Student: The site on this target, sulfur reduction protein DsrE, features a helical glycine with an accessible backbone, set among valines and a leucine.

The target sequence is: MAKILVMLITGKENINTQMVSFNFAVNLVRNANATVEFLFLGRGVEAADKRHKNSPQFQEQIESLKNSGIPVKICKVSMAAEGMSQNDIFPDIEMVLGGVETNNRIGEGYSVITF

The starting minibinder, 76 residues long, is: SLTKNELKIALGEILSVVRTKDLTPEQRQATIELAIEYMREAGGTKYDGLVRAFEAIKTNAELEAAIEESLRILNQ

This is the structural model for those sequences.
Amino acid sequence: MAKILVMLITGKENINTQMVSFNFAVNLVRNANATVEFLFLGRGVEAADKRHKNSPQFQEQIESLKNSGIPVKICKVSMAAEGMSQNDIFPDIEMVLGGVETNNRIGEGYSVITF
Amino acid sequence: SLTKNELKIALGEILSVVRTKDLTPEQRQATIELAIEYMREAGGTKYDGLVRAFEAIKTNAELEAAIEESLRILNQ
Repeated sequence: MAKILVMLITGKENINTQMVSFNFAVNLVRNANATVEFLFLGRGVEAADKRHKNSPQFQEQIESLKNSGIPVKICKVSMAAEGMSQNDIFPDIEMVLGGVETNNRIGEGYSVITF
Repeated sequence: SLTKNELKIALGEILSVVRTKDLTPEQRQATIELAIEYMREAGGTKYDGLVRAFEAIKTNAELEAAIEESLRILNQ
């Protein structure tokens, strides 16, 4: 059974790629029985920002991740770099040190797939 | 609390951001405050010299240089 860290680094310049990352993660759990965690990193943190014009669509996708049992995490350094605070993101997303999180998951046998 | 190795990883991540993104003054300040928080979590007052250097940063170039110096010191 695969262990996969799905990492979204693509910003709003390519919303289609962002949406693919959510669907990819859910499909791995649903149809491949993989262990999956999801991490927003770099400009990908923009997809978790509830202030954006298309935020209801992203909220639905993030809820789909959570409903599939996928831990949803966001890089604190990336948030700071994009001018985001905890009050700007959707609820129940764990703020982490992205590099530490990634290193720990790789040490636990996760493969990293980046969108 | 934060280990020394975790602090190095966090500072390396910040360095990558500063090298690849032209931070606004607000983004720079948020990043500086986060770095200071990590230094305090990793060593209490041990890194106060570095903290004071970060508090004096006025530009993205100064932020980049301060992180590079911090990593050099932490790798000793």

How do they meet?

Tutor: That glycine is the target's Gly99, and binder Glu13 hydrogen-bonds to its backbone. The binder's first two helices and nearby loops cover the target's Val77, Ala81, Leu97 and Val100. Every structure here, and every gain, loss or lack of change, is a computational estimate, not a measurement.

Student: We compare each candidate with the incumbent, the best design so far. What happens with I9F and I14L?

Tutor: In the binder's first helix, Ile9 rests against target Gly99 and Val100, and Ile14 against target Val77. This candidate is a far poorer predicted binder, with no reliable bound arrangement. The bulky ring or the altered branching may spoil a close fit, but their effects cannot be separated.

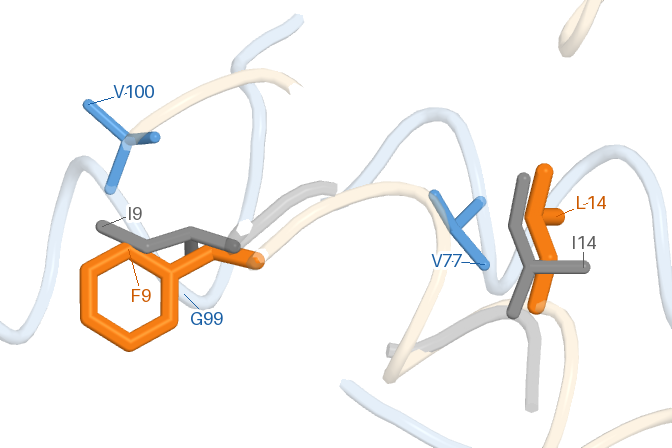
Substitutions I9F and I14L are shown by target Val77, Gly99 and Val100, with old side chains gray, new ones orange and target residues blue. Only one of the repeated predictions is pictured each time, with dashes for its possible hydrogen bonds; a bond that most other predictions lack is treated as absent in the text.

Student: What about E13P alone?

Tutor: Besides its hydrogen bond, binder Glu13 contacts target Val77. Predicted affinity falls sharply, and no convincing complex emerges. Proline lacks the backbone hydrogen that a helix needs, so it probably distorts the first helix where it crosses the site.

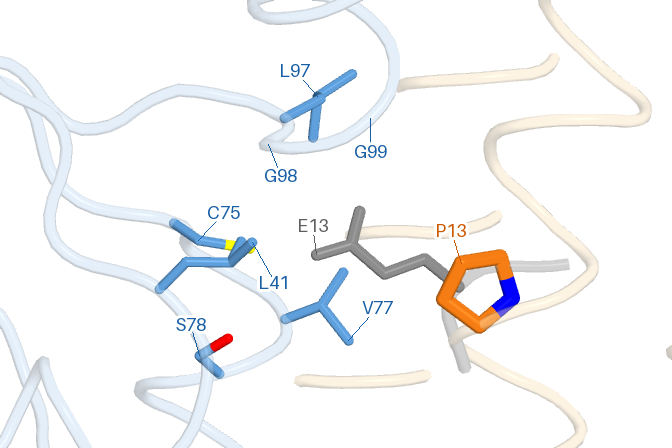
E13P appears among target residues including Val77, Gly98 and Gly99.

Student: How does E6D with I67T fare?

Tutor: Binder Glu6, early in the first helix, lies against target Val100, while Ile67, in the fourth, has no lasting target contact. The pair is predicted to be beneficial, and this candidate becomes the incumbent. Asp6 still meets Val100, and Thr67 stays off the interface. A shorter acid might fit more neatly, but the contacts neither explain the gain nor assign the credit.

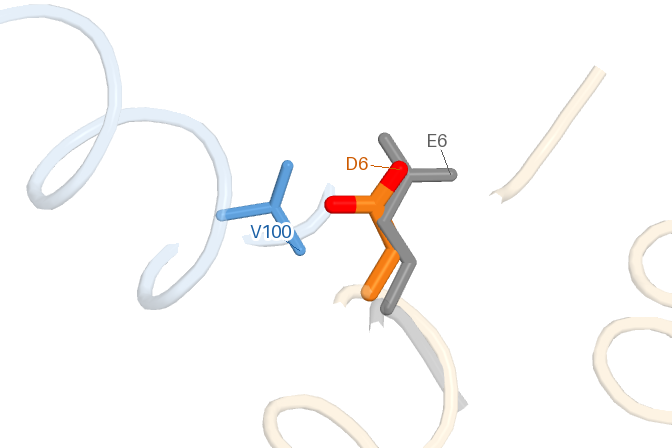
E6D is shown beside target Val100.

Student: And if K21V and Y38V are added?

Tutor: Lys21, in a binder loop, touches target Ala81 and forms a salt bridge with target Glu82. Tyr38, in the binder's second helix, leans on target Leu97. The result is a large predicted gain, and both substitutions carry forward. Val21 only grazes Ala81, with no salt bridge, while Val38 keeps the Leu97 contact. A compact nonpolar side chain may suit that leucine better than a broad ring, although this pair alone cannot establish that.

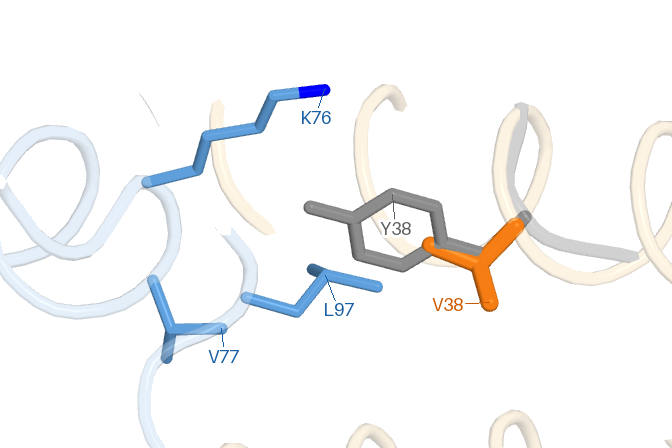
Y38V is shown with target Lys76, Val77 and Leu97.

Student: What do A30R and T31I do in the second helix?

Tutor: Binder Ala30 sits against target Ala80, and binder Thr31 brushes target Ala80 and Ala81. The pair is predicted to be neutral, so the incumbent stays. Arg30 reaches target Ser85 and hydrogen-bonds to the backbone of target Met84, and Ile31 settles on Ala80. However, binder Gln27 loses its packing against Ala81, which may offset those additions.

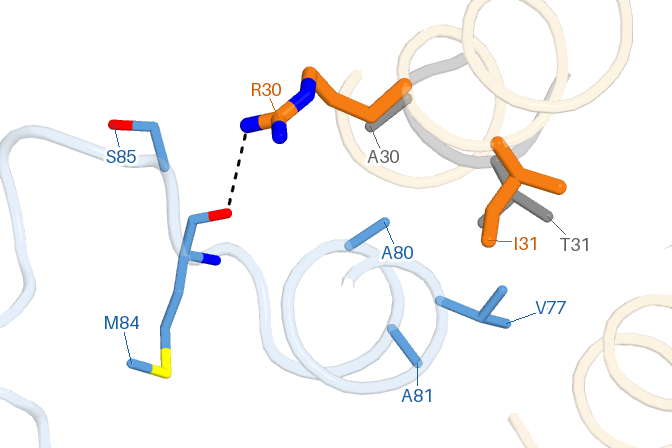
A30R and T31I are drawn near target Ala80, Ala81, Met84 and Ser85.

Student: What is the effect of D6M?

Tutor: Binder Asp6 contacts target Val100, and with methionine there, predicted affinity falls steeply. Met6 still touches Val100, so the contacts leave this unexplained. Acidic residues often stabilize the beginning of a helix, and perhaps both aspartate and glutamate offer something of that kind which methionine cannot.

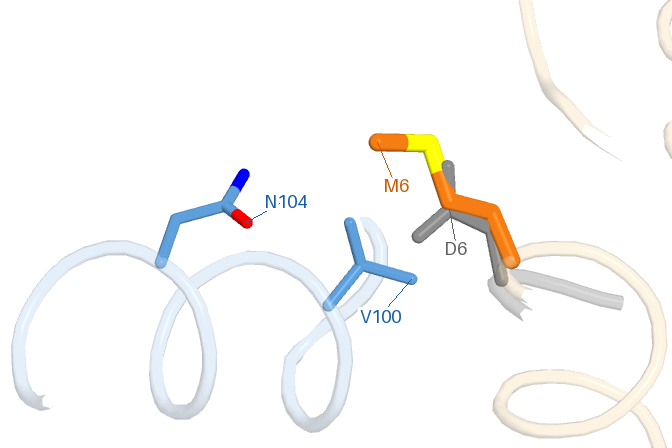
D6M appears next to target Val100 and Asn104.

Student: Suppose D6G comes with E13K?

Tutor: Binder Asp6 adjoins target Val100, and the incumbent's Glu13 lies across target Val77, Gly98 and Gly99, keeping its hydrogen bond. The combination is predicted to be strongly deleterious, and the binder has no dependable placement. Glycine may loosen the helix, and lysine may be a poor match for the backbone that glutamate engages.

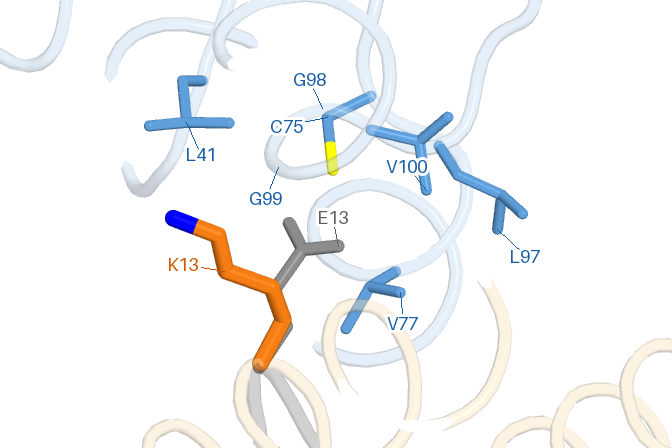
E13K is overlaid on the earlier design's pose, near target Val77, Gly98 and Gly99.

Student: And E13S by itself?

Tutor: It replaces the same glutamate, spanning target Val77, Gly98 and Gly99. Predicted affinity is about unchanged, and the incumbent keeps Glu13. Ser13 touches only Val77, without the hydrogen bond. That bond therefore seems dispensable, at least when the replacement is small and polar.

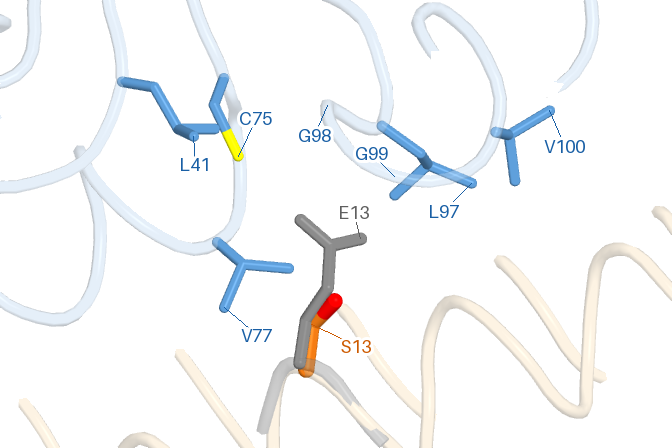
E13S is shown among target residues including Val77, Gly98 and Gly99.

Student: How about D6M together with E13R?

Tutor: These replace the binder's acids facing target Val100 and Gly99, respectively. There is a large predicted loss, and no trustworthy pose. Since D6M is already very costly alone, this says little about arginine itself.

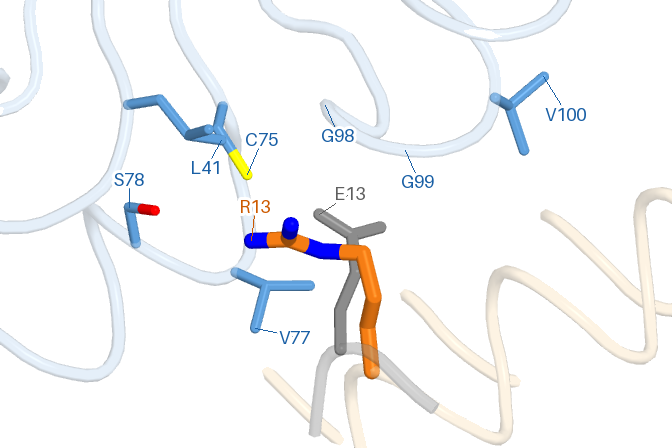
E13R is drawn with target residues including Cys75, Val77 and Gly99.

Student: Does L50M change anything?

Tutor: Leu50, in the binder's third helix, makes no sustained contact with the target. The substitution is predicted to be neutral and is not kept. Met50 also stays clear, and although binder Leu2 loses touch with target Leu97, that contact seems to matter little.

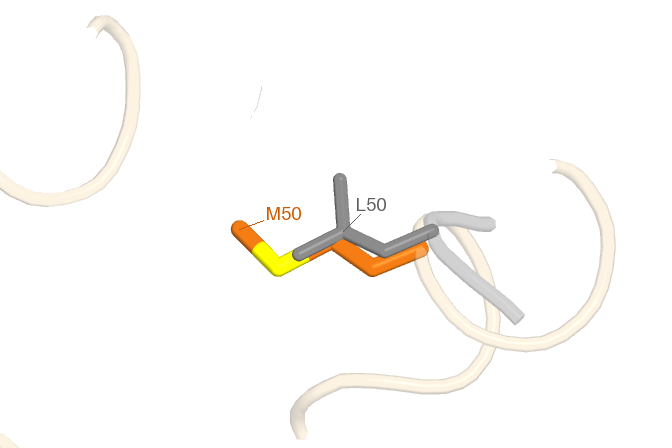
L50M is shown with no target residue close enough to draw.

Student: What follows from I9R and L34F?

Tutor: The incumbent's Ile9 nestles against target Gly99, Val100 and Asn103, while its Leu34, in the second helix, meets target Lys76 and Val77. This is a much poorer predicted binder, lacking a credible docked structure. Arginine may bring charge into a largely nonpolar contact, phenylalanine may crowd its neighbors, or both.

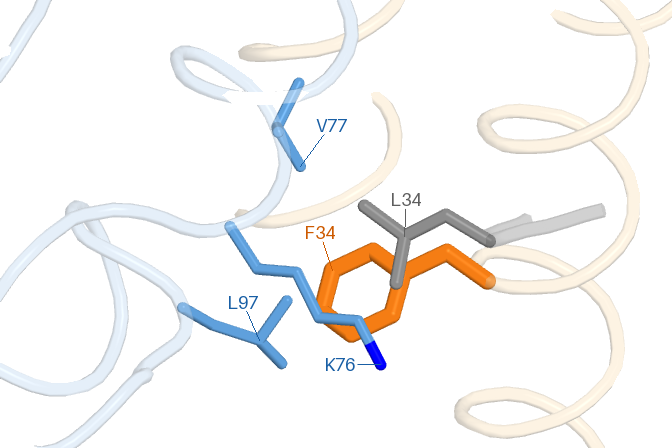
L34F appears beside target Lys76, Val77 and Leu97.

Student: What about A30S?

Tutor: Binder Ala30 rests on target Ala80. Predicted affinity holds about level, leaving the incumbent in place. Ser30 makes the same contact, presumably because it is nearly as small as alanine.

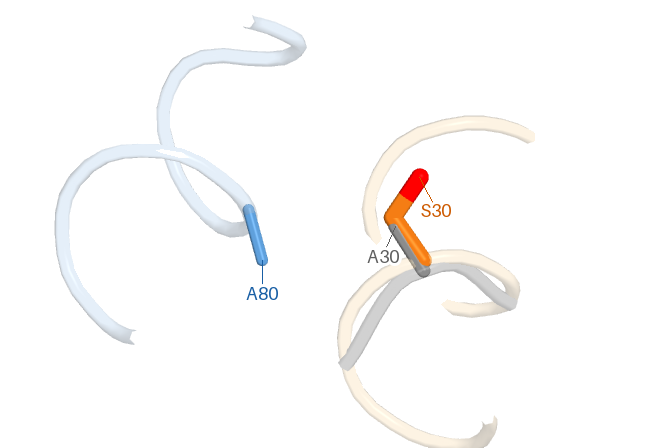
A30S is shown next to target Ala80.

Student: And E33D with V38T?

Tutor: In the binder's second helix, Glu33 has no regular target partner, and Val38 touches target Leu97. There is no clear predicted gain or loss, and neither substitution is retained. Asp33 remains uninvolved, while Thr38 only skims Leu97. Threonine resembles valine in shape, so compactness may count for more here than close nonpolar contact.

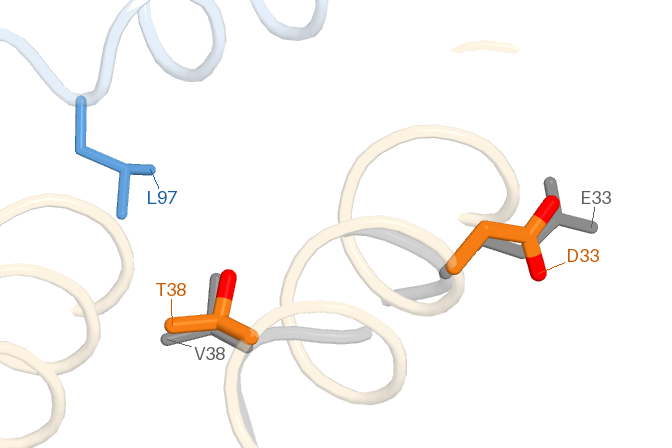
V38T and E33D are drawn with target Leu97.

Student: How does the candidate with I9Q and E13F compare?

Tutor: Binder Ile9 covers target Gly99, Val100 and Asn103, next to Glu13 on target Val77, Gly98 and Gly99. Predicted affinity falls a long way. Gln9 hydrogen-bonds to the backbone of Val100, and Phe13 reaches target Leu41, Cys75 and Val77. Neither now covers Gly99, and the new contacts apparently cannot replace the old fit.

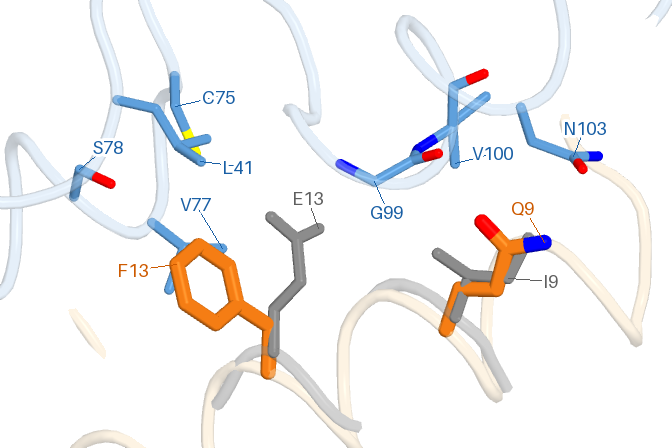
E13F and I9Q appear among target residues including Leu41, Cys75, Val77 and Val100.

Student: What does N5E do?

Tutor: Asn5, in the binder's first helix, makes only glancing contact with target Asn103. The substitution is predicted to be neutral and is left behind. Glu5 finds no steady partner, suggesting a peripheral position.

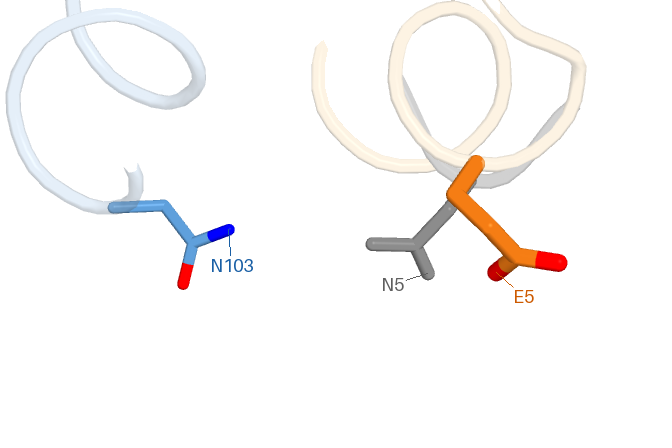
N5E is shown near target Asn103.

Student: What about V21K, which restores the starting residue?

Tutor: Val21, in the binder's loop, scarcely reaches target Ala81. With lysine, predicted affinity rises, and this candidate becomes the incumbent. Lys21 lies against Ala81 again, though without the earlier salt bridge to target Glu82, so its longer reach may be what helps. The candidate differs from the earlier E6D and I67T incumbent only by Y38V, which ties the large predicted gain to that substitution.

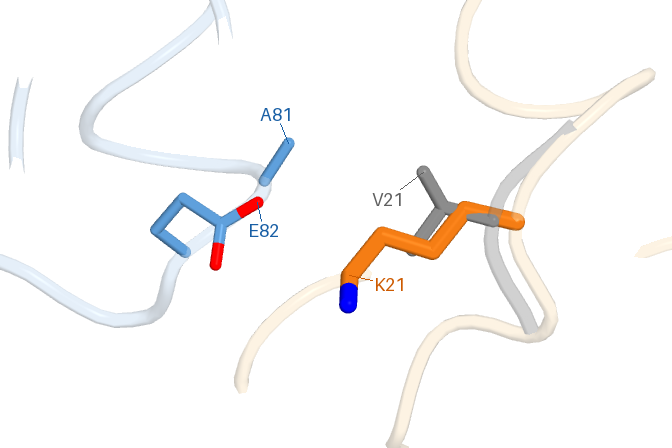
V21K is drawn beside target Ala81 and Glu82.

Student: How do I9M and Q27A fare together?

Tutor: Binder Ile9 touches target Gly99, Val100 and Asn103. Gln27, in the binder's second helix, contacts target Ala81 and hydrogen-bonds to its backbone. The candidate is a poorer predicted binder. Met9 keeps only Gly99, and Ala27 touches Ala81 without the hydrogen bond. Either reduction could account for the loss.

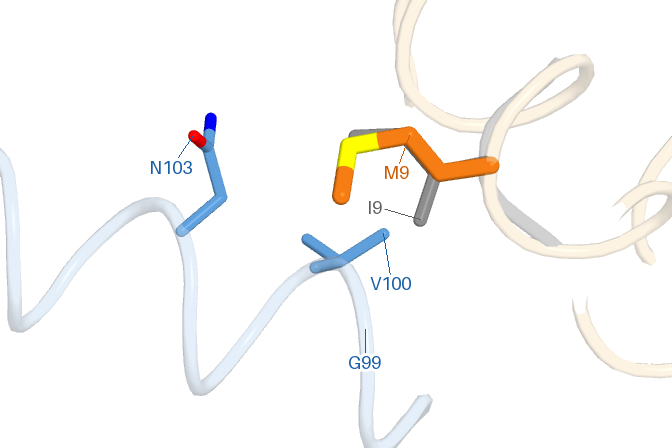
I9M appears with target Gly99, Val100 and Asn103.

Student: And D6L with L34D?

Tutor: Binder Asp6 meets target Val100, and binder Leu34 lies on target Lys76 and Val77. The predicted loss is large, with no well-defined complex. Aspartate might seem a partner for Lys76, but it probably serves poorly against nonpolar Val77. Losing the acid at binder position 6 could also be responsible.

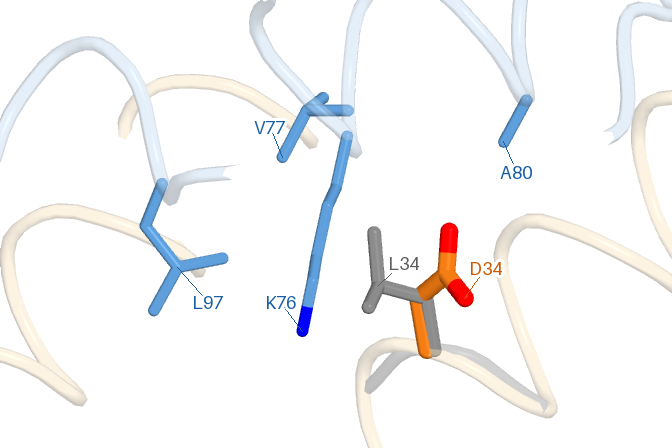
L34D is overlaid on the earlier design's pose, by target Lys76, Val77, Ala80 and Leu97.

Student: What happens with I9P?

Tutor: It replaces the binder isoleucine that spans target Gly99, Val100 and Asn103, and is predicted to be highly deleterious. Pro9 retains only Val100. Binder Glu13 gains a hydrogen bond to the backbone of target Gly98, and binder Val17 moves from target Ala81 to Val77, suggesting that proline bends or shifts the first helix.

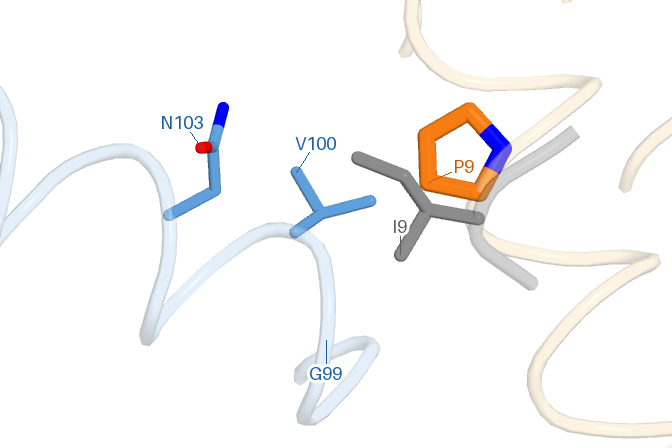
I9P is shown against target Gly99, Val100 and Asn103.

Student: Which design is best overall?

Tutor: The one carrying E6D, Y38V and I67T, with Lys21 as at the start. It is a far better predicted binder than the starting design, and its confidently modelled interface also includes a salt bridge from binder Glu37 to target Lys76.

Its sequence is: SLTKNDLKIALGEILSVVRTKDLTPEQRQATIELAIEVMREAGGTKYDGLVRAFEAIKTNAELEAATEESLRILNQ

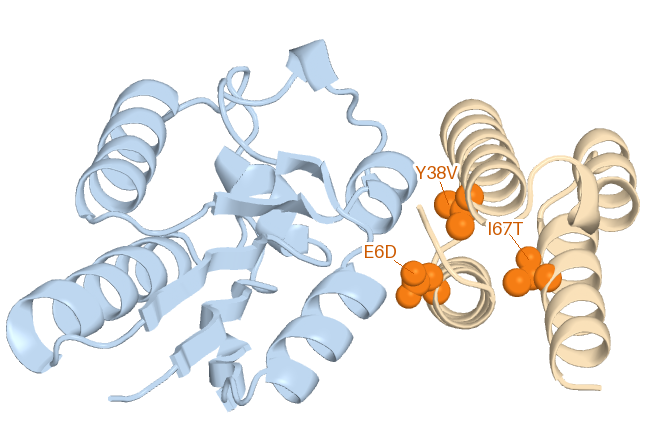
The whole final complex shows the target in pale blue and the binder in pale orange, with side chains that differ from the start as orange spheres.

Student: So what does this target want from a binder?

Tutor: The predictions favor two helices presenting mostly aliphatic side chains: binder Ile9 on target Gly99 and Val100, Ile14 and Leu34 on target Val77, and a compact residue such as valine, in place of tyrosine, at position 38 by target Leu97. Around target Ala81, they prefer lysine to valine at binder position 21, and the best design keeps Gln27. Support for Ile14, Gln27 and Leu34 comes only from paired substitutions.

They also favor an acid at binder position 6 and glutamate or serine at 13, while positions 5, 30 and 50 appear tolerant. They argue against proline in the first helix and methionine at 6 and, less certainly, against bulky or positive residues at 13 and polar or aromatic ones at 9 and 34. Extra contacts alone do not ensure higher predicted affinity, especially when they displace existing packing.